The target here is HspQ, a heat shock protein from Nitrobacteraceae; the sequence below may be a single domain of it. The binder is a nanobody, a small single-domain antibody fragment, numbered sequentially along the chain shown.

Target sequence: MSKTSFAKFGIGQVIRHRVYEFRGVVFDVDPEFADCSGTHDAILVELRSRRDQPFYYLFAENDQNPYIAYVSEQNLMPDPTDEPVSHPQLDHLFARDENGGYRWRNVMIN

Starting nanobody: QVQLVESGGGLVQPGRSLRLSCAASGYTGSIALAAWYRQAPGKQRELVASITRSGIIVYADSVKGRFTISRDNGKNTVYLQMNSLKPEDTAVYYCNVNGDSYWGQGTQVTVSS

Modelled complex:
Amino acid sequence: MSKTSFAKFGIGQVIRHRVYEFRGVVFDVDPEFADCSGTHDAILVELRSRRDQPFYYLFAENDQNPYIAYVSEQNLMPDPTDEPVSHPQLDHLFARDENGGYRWRNVMIN
Amino acid sequence: QVQLVESGGGLVQPGRSLRLSCAASGYTGSIALAAWYRQAPGKQRELVASITRSGIIVYADSVKGRFTISRDNGKNTVYLQMNSLKPEDTAVYYCNVNGDSYWGQGTQVTVSS
């Protein structure tokens, strides 16, 4: 069930982790922490965050092993650069728009 | 270790249906992103459909309205229902989860009179 979210970041937005400084593209969001720890499907990148805030799934850059990150809103900031994000899934699922963000190709909501 | 096993392919006549399954083992949590790709002889592997945990679905234009991607909540299993199959859908179909670089053997779909 999706509630009106006060999420700061939207699908397709390029963001940067405040501490580890990796970049990523948002592709999904939980309005608050989803208790799904210790999995191979998304890497929780947590720095003692409150659970009652949005948590984001990111296509995260990594030259050696691109991955999916799960990060709290408090640990993210907008990426100020105008550089494309390098992640295999972006080429398949998203198109880059004129504003430096990304948009799902042919999106269909449920 | 993570393992992906595709099944459900076969030889069918145009206009028929097939249902592909992808069993993902080695995952202990939910799948954040699942996708089906296909590769015909002499062509590059192309996206067919994807689905996120929250239910955002993307389809290739060539299959929109004919194929339906879905996932089983309580299982790490992803499905592709393929209706109104055409000869152009002939390919090996692969599933992928979370953008993993691992690819299984795939399952052959052949649509021929």
């Amino acid at each position: 069930m999706s509630k009106t979210s006060f999420a700061k970041f939207g699908i397709g937005q390029v963001i940067r982790h405040r501490v580890y400084e990796f970049r990523g593209v948002v592709f999904d969001v939980d309005p608050e922490f989803a208790d799904c720890s210790g999995t191979h499907d998304a890497i929780l990148v947590e720095l003692r965050s409150r659970r009652d805030q949005p948590f984001y799934y990111l296509f995260a850059e990594n030259d050696q092993n691109p991955y999916i990150a799960y990060v709290s809103e408090q640990n993210l900031m907008p990426d100020p650069t105008d550089e494309p994000v390098s992640h295999p899934q972006l080429d398949h699922l998203f198109a880059r728009d004129e504003n430096g963000g990304y948009r799902w190709r042919n999106v269909m909501i449920n | 270790q993570v393992q992906l096993v595709e099944s459900g392919g076969g030889l069918v006549q145009p206009g028929r249906s097939l249902r592909l399954s992808c069993a993902a083992s080695g995952y202990t949590g939910s799948i954040a992103l699942a996708a089906w790709y296909r590769q015909a002889p002499g062509k590059q592997r192309e996206l067919v459909a994807s689905i996120t945990r929250s239910g955002i679905i993307v389809y290739a234009d060539s299959v929109k309205g004919r194929f339906t991607i879905s996932r089983d909540n309580g299982k790490n299993t992803v499905y592709l229902q393929m209706n109104s199959l055409k000869p152009e859908d002939t390919a090996v179909y692969y599933c992928n989860v979370n953008g993993d670089s691992y690819w299984g053997q795939g399952t052959q779909v052949t649509v021929s009179s």

The site on the target combines strand residues (among them Phe27, Asp28, Asp30, Tyr57, Phe59 and Trp104) with the loop from Ala34 to Ala42 and a second loop around Pro88 and Gln89. His92 and Leu93, at the edge, belong to a helix. The surface is therefore mixed: aromatic and greasy in places, acidic in others.

In the starting model, the nanobody's second loop (CDR2) lies over Asp28, Asp30 and Trp104. Its first loop (CDR1) reaches Phe27, Tyr57 and Phe59, and its third (CDR3) makes only light contact, through Asn98. The structures are modelled, and every gain or loss described below is likewise a computational estimate, not a measurement. Each design is compared with its parent, the best design so far.

## Design 1: p.Arg53Leu

Arg53, in CDR2, forms a salt bridge with the target's Asp30 and a hydrogen bond to its Tyr57. Is the predicted interaction with the target likely to be reinforced by p.Arg53Leu?

No, it is likely undermined, and the parent stays as it was. The model gives no reliable placement for Leu53, so its new contacts can't be read. The likely reason is charge: leucine has none to offer Asp30.

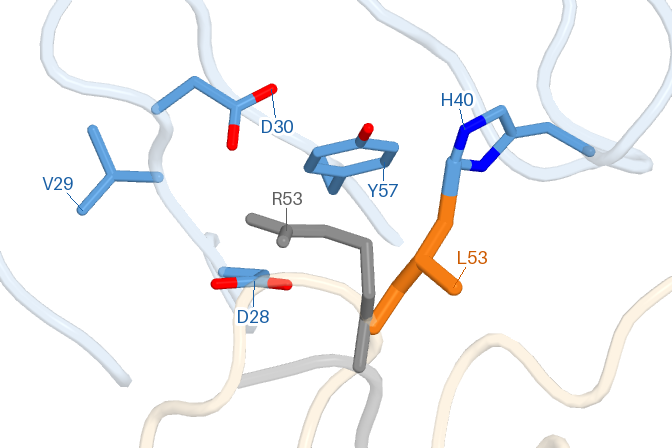
Close-up of p.Arg53Leu, with the old side chain in gray, the new one in orange and target residues including Asp30 and Tyr57 in blue. These views use one predicted model apiece and draw its polar contacts as dashes; a bond that most other predictions lack is treated as absent in the text.

## Design 2: p.Leu33Asp

Leu33, in CDR1, rests against two aromatic residues of the target, Phe27 and Phe59. Hypothetically, would p.Leu33Asp make this binder worse at binding the target, or better?

Worse, by prediction, so the parent is kept. Asp33 can't be placed with confidence either. A charged side chain is probably a poor partner for two greasy aromatic rings.

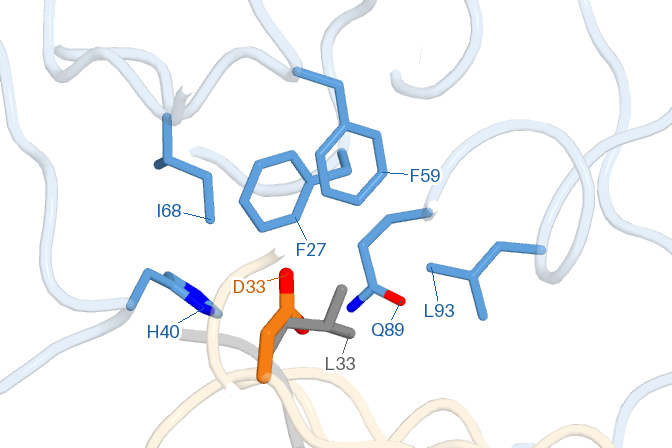
Close-up of p.Leu33Asp, with the target's Phe27, Phe59 and Leu93 among the residues drawn.

## Design 3: p.Val58Asn

Val58, in CDR2, packs against the target's Trp104. Would the p.Val58Asn variant be a stronger or a weaker candidate for binding the target?

Stronger, it seems from the model, and this design becomes the new parent. Asn58 still packs on Trp104 and adds a hydrogen bond to the backbone of the target's Asn106. The polar side chain probably helps by making a bond that valine's cannot.

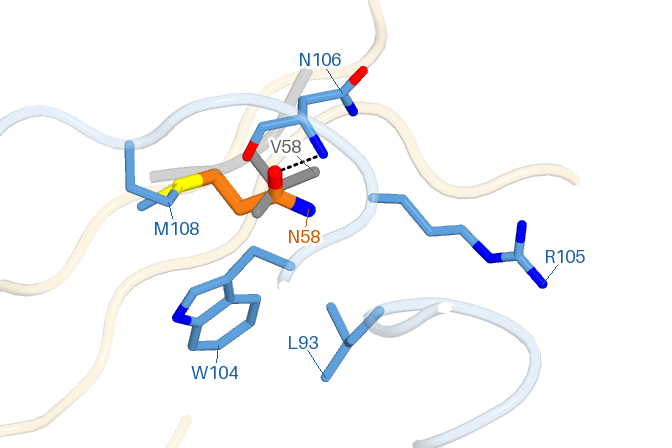
Close-up of p.Val58Asn beside the target's Trp104 and Asn106.

## Design 4: p.Arg53Lys/p.Ile56Arg

Arg53 still has its salt bridge with the target's Asp30 and its contacts with Tyr57. Ile56, also in CDR2, packs on the target's Ile11, Asp28 and Trp104. Does p.Arg53Lys/p.Ile56Arg favour binding or disfavour it?

It favours predicted binding, and both replacements are carried forward. Lys53 keeps the salt bridge and the Tyr57 contacts, and its backbone gains a hydrogen bond to Asp28. Arg56 still packs on Ile11 and Trp104. Lysine presumably works at 53 because it keeps the positive charge, but the pair was tested together, so the gain can't be assigned to either replacement.

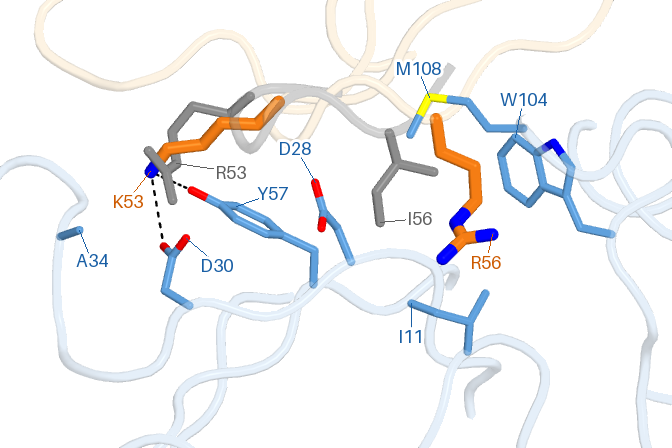
Close-up of p.Arg53Lys/p.Ile56Arg, with the target's Asp28, Asp30, Tyr57 and Trp104 among the residues drawn.

## Design 5: p.Lys53Gly/p.Asn58Asp

Lys53 holds Asp30 and Tyr57 of the target. Asn58 now bonds to the backbone of the target's His92 and packs on Leu93, Trp104 and Asn106. Does the p.Lys53Gly/p.Asn58Asp variant lose affinity for the target?

Yes, much of the predicted affinity is lost, and the parent stands. Gly53 keeps only a backbone hydrogen bond to Asp28, Asp58 keeps only its packing on Trp104, and the whole binder shifts. Losing the positive charge opposite Asp30 is a likely contributor, though the two replacements can't be separated.

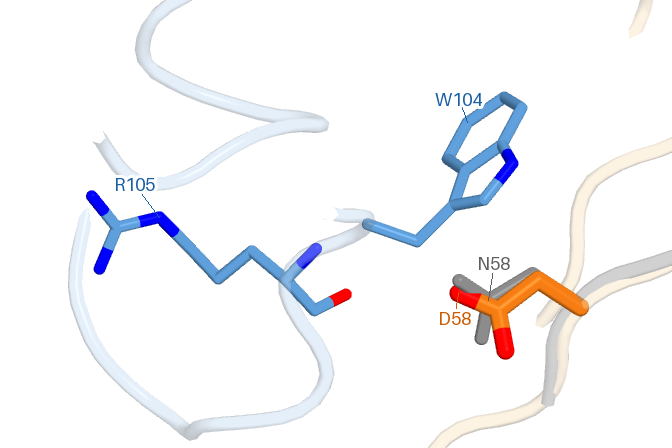
Close-up of p.Asn58Asp near the target's Trp104 and Arg105, with the old binder laid onto the new pose.

## Design 6: p.Thr28Phe/p.Asp100Trp

Thr28, in CDR1, only grazes the target's Cys36 and His40. Asp100, in CDR3, packs on the target's Ala42. Is the predicted interaction likely to be reinforced by p.Thr28Phe/p.Asp100Trp?

Yes, likely reinforced, and this design becomes the parent. Trp100 packs across the target's Pro88, Gln89 and His92, while Phe28 makes just a faint contact with Ser37. The broad aromatic side chain at 100 plausibly helps by covering more surface, but no design here tests it alone.

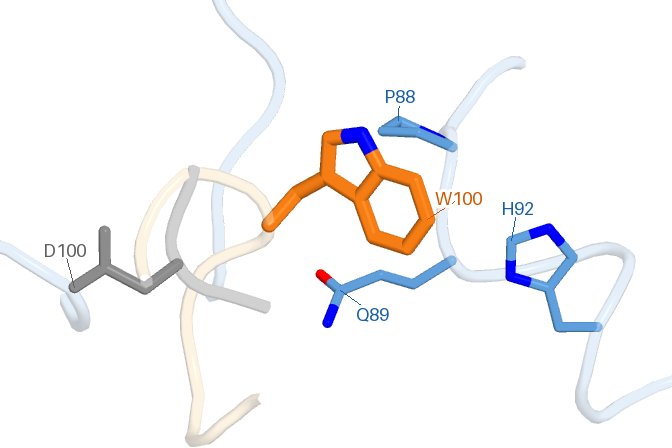
Close-up of p.Asp100Trp against the target's Pro88, Gln89 and His92, with the old binder laid onto the new pose.

## Design 7: p.Ser30Met/p.Leu33Val/p.Ser50Pro/p.Ser54Tyr

Ser30 and Ser50 touch the target lightly. Leu33 packs on its Phe27, Phe59 and Leu93, and Ser54 makes hydrogen bonds to Asp28 through both backbone and side chain. Hypothetically, would p.Ser30Met/p.Leu33Val/p.Ser50Pro/p.Ser54Tyr make this binder worse at binding the target, or better?

Much worse, according to the prediction, and the parent is unchanged. None of the four new residues is placed reliably. With so many replacements at once and no clear contacts, the cause stays open.

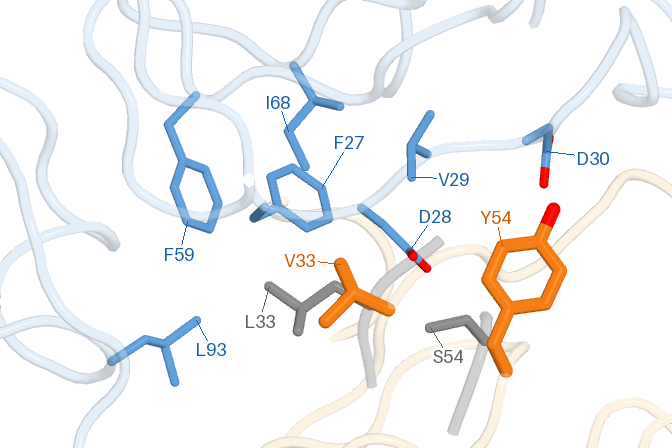
Close-up of p.Leu33Val/p.Ser54Tyr laid onto the earlier design's pose, with the target's Phe27, Asp28 and Phe59 among the residues drawn.

## Design 8: p.Phe28Thr/p.Ser101Gln

Phe28 has its faint contact with the target's Ser37, and Ser101, in CDR3, has no steady contact at all. Would the p.Phe28Thr/p.Ser101Gln variant be a stronger or a weaker candidate for binding the target?

Far weaker, it seems from the model, so the parent is retained. Neither new residue makes a steady contact. The visible losses are elsewhere: Trp100 no longer packs on Gln89 and His92, and Tyr102 comes away from Asp41. The contacts don't show why two such peripheral replacements would cause this.

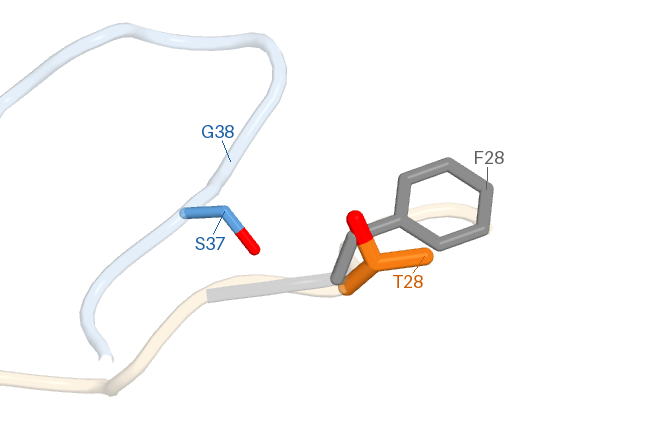
Close-up of p.Phe28Thr near the target's Ser37 and Gly38.

## Design 9: p.Lys53Ser

In the parent, Lys53 has its salt bridge with the target's Asp30, hydrogen bonds to Tyr57 and to the backbone of Ala34, and a backbone bond to Asp28. Does p.Lys53Ser favour binding or disfavour it?

It disfavours predicted binding, and lysine stays. Ser53 keeps the backbone bond to Asp28 and some packing on Tyr57, but the salt bridge and the other hydrogen bonds are gone. Serine is short and uncharged, which probably explains the drop.

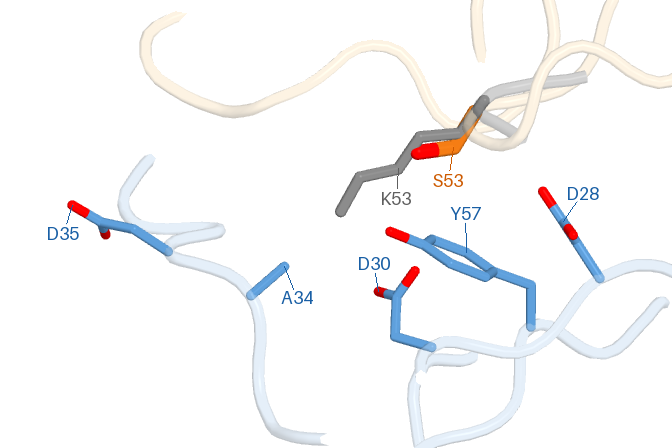
Close-up of p.Lys53Ser, with the target's Asp28, Asp30, Ala34 and Tyr57 among the residues drawn.

## Design 10: p.Ser30Ile

Ser30, in CDR1, lightly touches several target residues, including Ala34, Asp35 and Tyr57. Does the p.Ser30Ile variant lose affinity for the target?

Yes, a large share of the predicted affinity is lost, and the parent keeps its serine. Ile30 packs on Asp35, while Lys53 loses its hydrogen bond to Tyr57 and Trp100 loses Pro88 and Gln89. A greasy side chain set against an acidic one is a likely mismatch in this pose.

## Design 11: p.Phe28Thr/p.Gly29Ala

Phe28 grazes the target's Ser37, and the backbone of Gly29 makes a hydrogen bond to that same residue. Is the predicted interaction likely to be reinforced by p.Phe28Thr/p.Gly29Ala?

No, it is likely undermined, and badly; the parent stands. Ala29 only brushes Ser37 and Gly38, without the hydrogen bond, and Thr28 has no steady contact. Trp100 also loses its packing on Pro88, Gln89 and His92. That loss may account for much of the drop, though the contacts don't show how the CDR1 replacements bring it about.

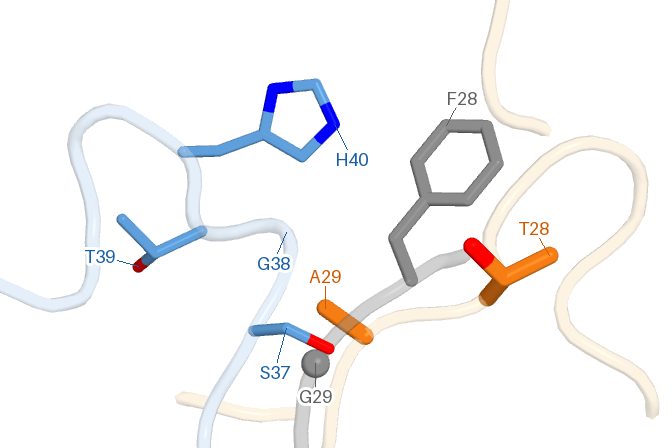
Close-up of p.Phe28Thr/p.Gly29Ala near the target's Ser37, Gly38, Thr39 and His40.

## Design 12: p.Gly29Val/p.Tyr102Gln

Gly29 has its backbone hydrogen bond to the target's Ser37, and Tyr102, in CDR3, packs on Asp41 and Ala42. Hypothetically, would p.Gly29Val/p.Tyr102Gln make this binder worse at binding the target, or better?

Much worse, by prediction, and neither replacement is kept. Val29 and Gln102 both lack steady contacts, Tyr37 lets go of His92, and Trp100 loses Pro88. Glutamine has no aromatic ring to replace tyrosine's packing, which may be part of the reason.

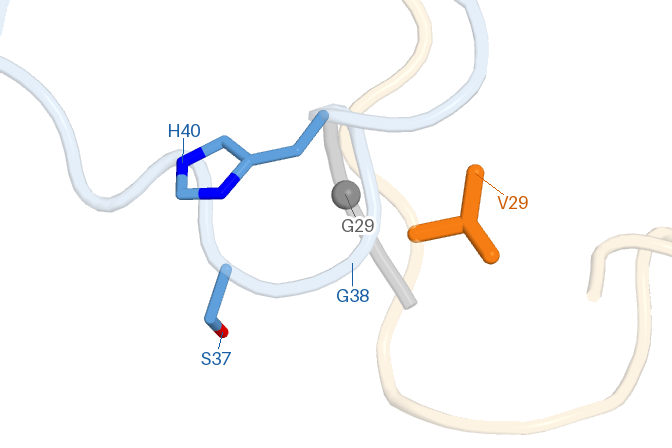
Close-up of p.Gly29Val near the target's Ser37, Gly38 and His40.

## Design 13: p.Gly29Ser/p.Ala32Gly/p.Asn98Arg/p.Gly99Lys

Gly29 bonds to the target's Ser37 through its backbone, Ala32 packs on Phe27 and Tyr57, Asn98 packs on Ile43, and Gly99 lightly touches Ile68 and Gln89. Would the p.Gly29Ser/p.Ala32Gly/p.Asn98Arg/p.Gly99Lys variant be a stronger or a weaker candidate for binding the target?

Far weaker, the model suggests, so the parent remains. None of the four new residues can be placed reliably. Two long side chains where small ones sat may crowd CDR3, but the design can't isolate that.

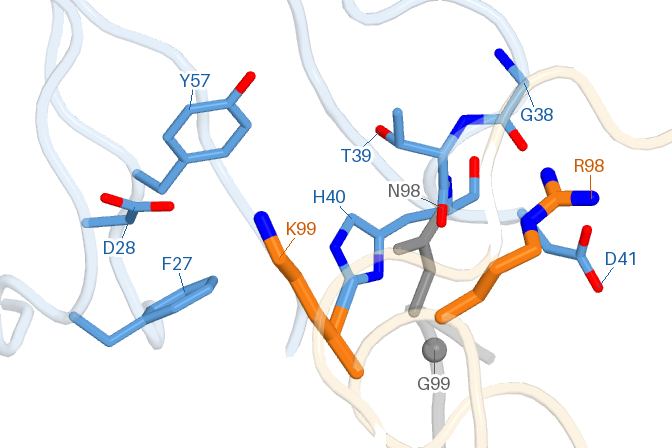
Close-up of p.Asn98Arg/p.Gly99Lys, with the target's Thr39, His40 and Asp41 among the residues drawn.

## Design 14: p.Lys53Ile/p.Tyr102Lys

Lys53 again holds the target's Asp30 and Tyr57, and Tyr102 packs on Asp41 and Ala42. Does p.Lys53Ile/p.Tyr102Lys favour binding or disfavour it?

It strongly disfavours predicted binding, and the parent is unchanged. Ile53 packs on Asp28 and Tyr57 but has no salt bridge, Lys102 finds no steady contact, and the binder shifts. The missing charge at 53 probably contributes, alongside the lost tyrosine.

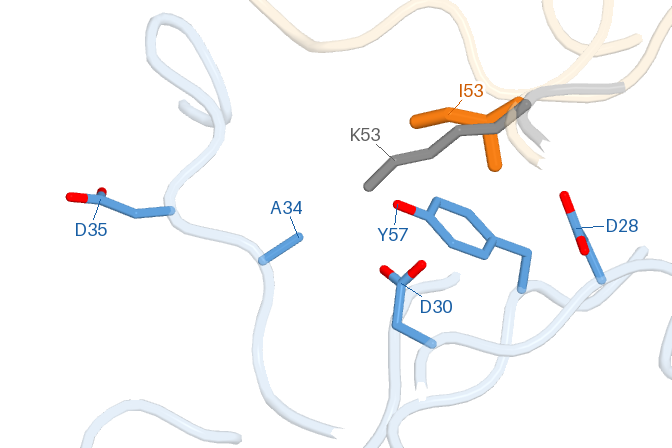
Close-up of p.Lys53Ile, with the target's Asp28, Asp30 and Tyr57 among the residues drawn.

## Design 15: p.Ser30Ile/p.Lys53Gly/p.Asn98Leu/p.Trp100Asn

Ser30 touches the target lightly, Lys53 pairs with its Asp30, Asn98 packs on Ile43, and Trp100 covers Pro88, Gln89 and His92. Does the p.Ser30Ile/p.Lys53Gly/p.Asn98Leu/p.Trp100Asn variant lose affinity for the target?

Yes, a great deal of the predicted affinity is lost, and the parent stays. Leu98 packs on Ala42 and Ile43, but Gly53 keeps only its backbone bond to Asp28, and Asn100 has no steady contact. Losing both a charge and a large aromatic side chain is the likeliest explanation.

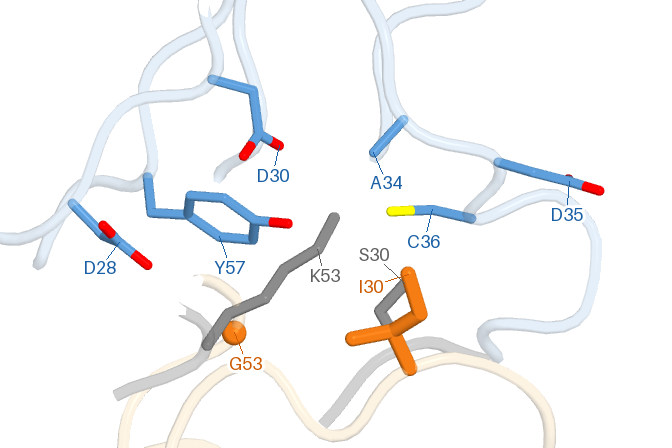
Close-up of p.Ser30Ile/p.Lys53Gly, with the target's Asp28, Asp30, Asp35 and Tyr57 among the residues drawn.

## Design 16: p.Asn98Gly/p.Ser101Gln

Asn98 packs on the target's Ile43, and Ser101 has no steady contact. Is the predicted interaction likely to be reinforced by p.Asn98Gly/p.Ser101Gln?

Yes, likely reinforced, and both replacements enter the new parent. The backbones of Gly98 and Ala32 now make hydrogen bonds to Asp41, and that of Gly29 bonds with Thr39. Gln101 still touches nothing steadily. Glycine's small size may let the loop sit closer to the target, though the two replacements weren't separated.

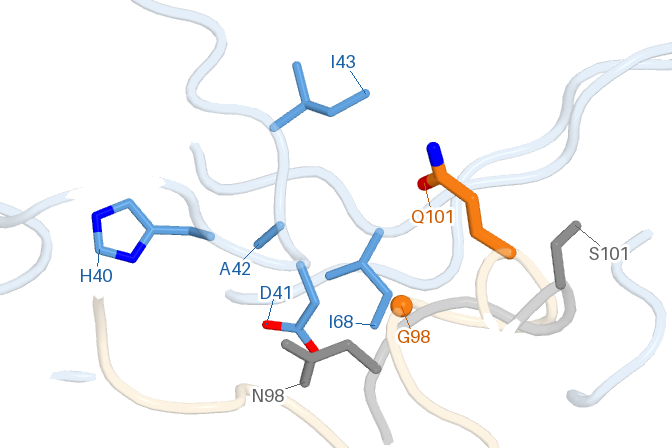
Close-up of p.Asn98Gly/p.Ser101Gln, with the target's Asp41, Ile43 and Ile68 among the residues drawn.

## Design 17: p.Gly29Leu/p.Ser54Gln/p.Asn58Asp/p.Gly98Val

Gly29 and Gly98 make backbone hydrogen bonds to the target's Thr39 and Asp41. Ser54 bonds to Asp28, and Asn58 bonds to the backbone of Leu93. Hypothetically, would p.Gly29Leu/p.Ser54Gln/p.Asn58Asp/p.Gly98Val make this binder worse at binding the target, or better?

Much worse, by prediction, and the parent is kept. No new residue is placed reliably. Bulkier side chains at 29, 54 and 98 may not fit, but the model doesn't say which replacement matters most.

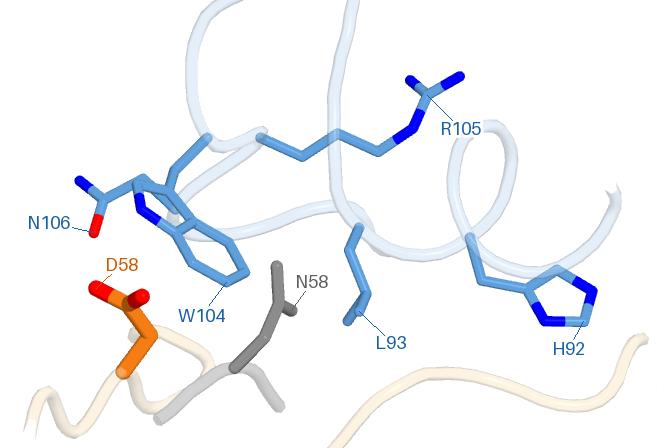
Close-up of p.Asn58Asp, with the target's His92, Leu93 and Trp104 among the residues drawn.

## Design 18: p.Phe28Thr/p.Gly29Ala/p.Ser30Ile/p.Arg56His

Phe28 packs on the target's Thr39, Gly29 shares a backbone hydrogen bond with it, Ser30 grazes His40 and Asp41, and Arg56 packs on Trp104. Would the p.Phe28Thr/p.Gly29Ala/p.Ser30Ile/p.Arg56His variant be a stronger or a weaker candidate for binding the target?

Stronger, it seems from the model, and this design becomes the parent. Ile30 packs on Cys36 and His40 and shares a backbone hydrogen bond with Asp41, while His56 keeps the packing on Trp104. The three CDR1 replacements had each appeared in designs that fared far worse, so the setting evidently matters. Ile30 now rests on less acidic neighbours than Asp35, which may be why it is tolerated here.

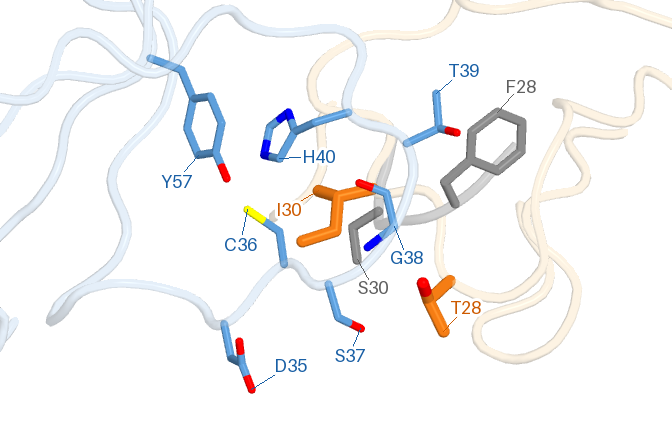
Close-up of p.Phe28Thr/p.Ser30Ile, with the target's Cys36, Thr39 and His40 among the residues drawn.

## Design 19: p.Ala32Asn/p.Ser54Thr

Ala32 makes a backbone hydrogen bond to the target's Asp41 and packs on Tyr57. Ser54 bonds to Asp28 through both backbone and side chain. Does p.Ala32Asn/p.Ser54Thr favour binding or disfavour it?

It strongly disfavours predicted binding, and the parent is retained. Asn32 adds hydrogen bonds to Asp41 and Tyr57, while Thr54 loses its backbone bond to Asp28 but keeps the side-chain one. The contacts look richer overall, so they don't explain the result.

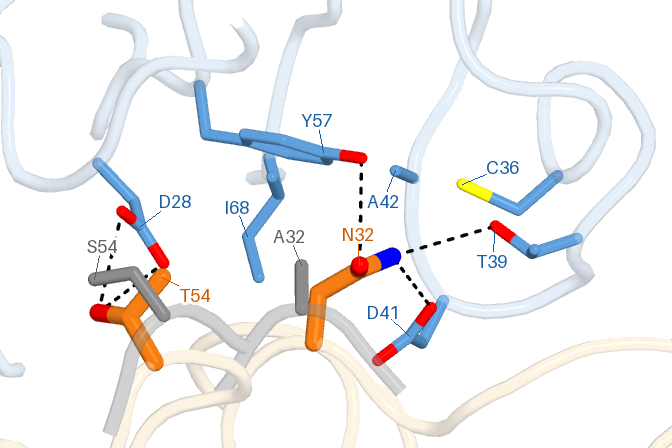
Close-up of p.Ala32Asn/p.Ser54Thr, with the target's Asp28, Asp41 and Tyr57 among the residues drawn.

## The best design

The best of the series is the p.Phe28Thr/p.Gly29Ala/p.Ser30Ile/p.Arg56His design, predicted to be far better than the starting nanobody. It differs from the start at positions 29, 30, 53, 56, 58, 98, 100 and 101; position 28 is back to its original threonine.

Final nanobody: QVQLVESGGGLVQPGRSLRLSCAASGYTAIIALAAWYRQAPGKQRELVASITKSGHINYADSVKGRFTISRDNGKNTVYLQMNSLKPEDTAVYYCNVGGWQYWGQGTQVTVSS

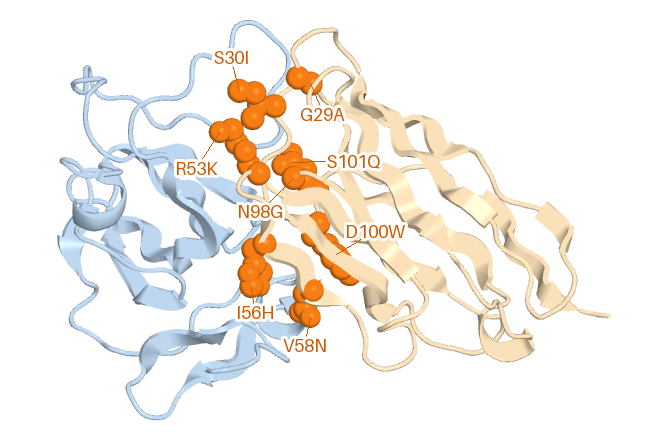
The whole final complex, with the target in pale blue, the binder in pale orange and the side chains that differ from the start as orange spheres.

## What this target wants from a binder

The predictions favor a positive charge at binder position 53, facing the target's Asp30. Arginine and lysine both serve. Leucine and serine each weakened the predicted binding on their own, and glycine and isoleucine appeared only in designs that did far worse.

Position 33 calls for a greasy side chain against Phe27, Phe59 and Leu93. Leucine suits it, and aspartate alone was unfavourable. At position 100, tryptophan spreads over Pro88, Gln89 and His92, though its benefit was only ever seen in company.

At 58, asparagine improved on valine by itself, while aspartate appeared in two designs that fared far worse. Position 56 is more forgiving: isoleucine, arginine and histidine all pack on Trp104.

Serine at 54 is worth keeping for its bonds to Asp28, since every design that replaced it did far worse, always with other changes present. The same caution covers Tyr102 and Ala32. At 98, glycine looks best, and the larger arginine, leucine and valine came only in failing combinations.

Finally, the tip of CDR1 depends on its surroundings. Isoleucine at 30 looked poor against Asp35 and acceptable against Cys36 and His40, so residues 28 to 30 are best judged together, in the pose they will actually occupy.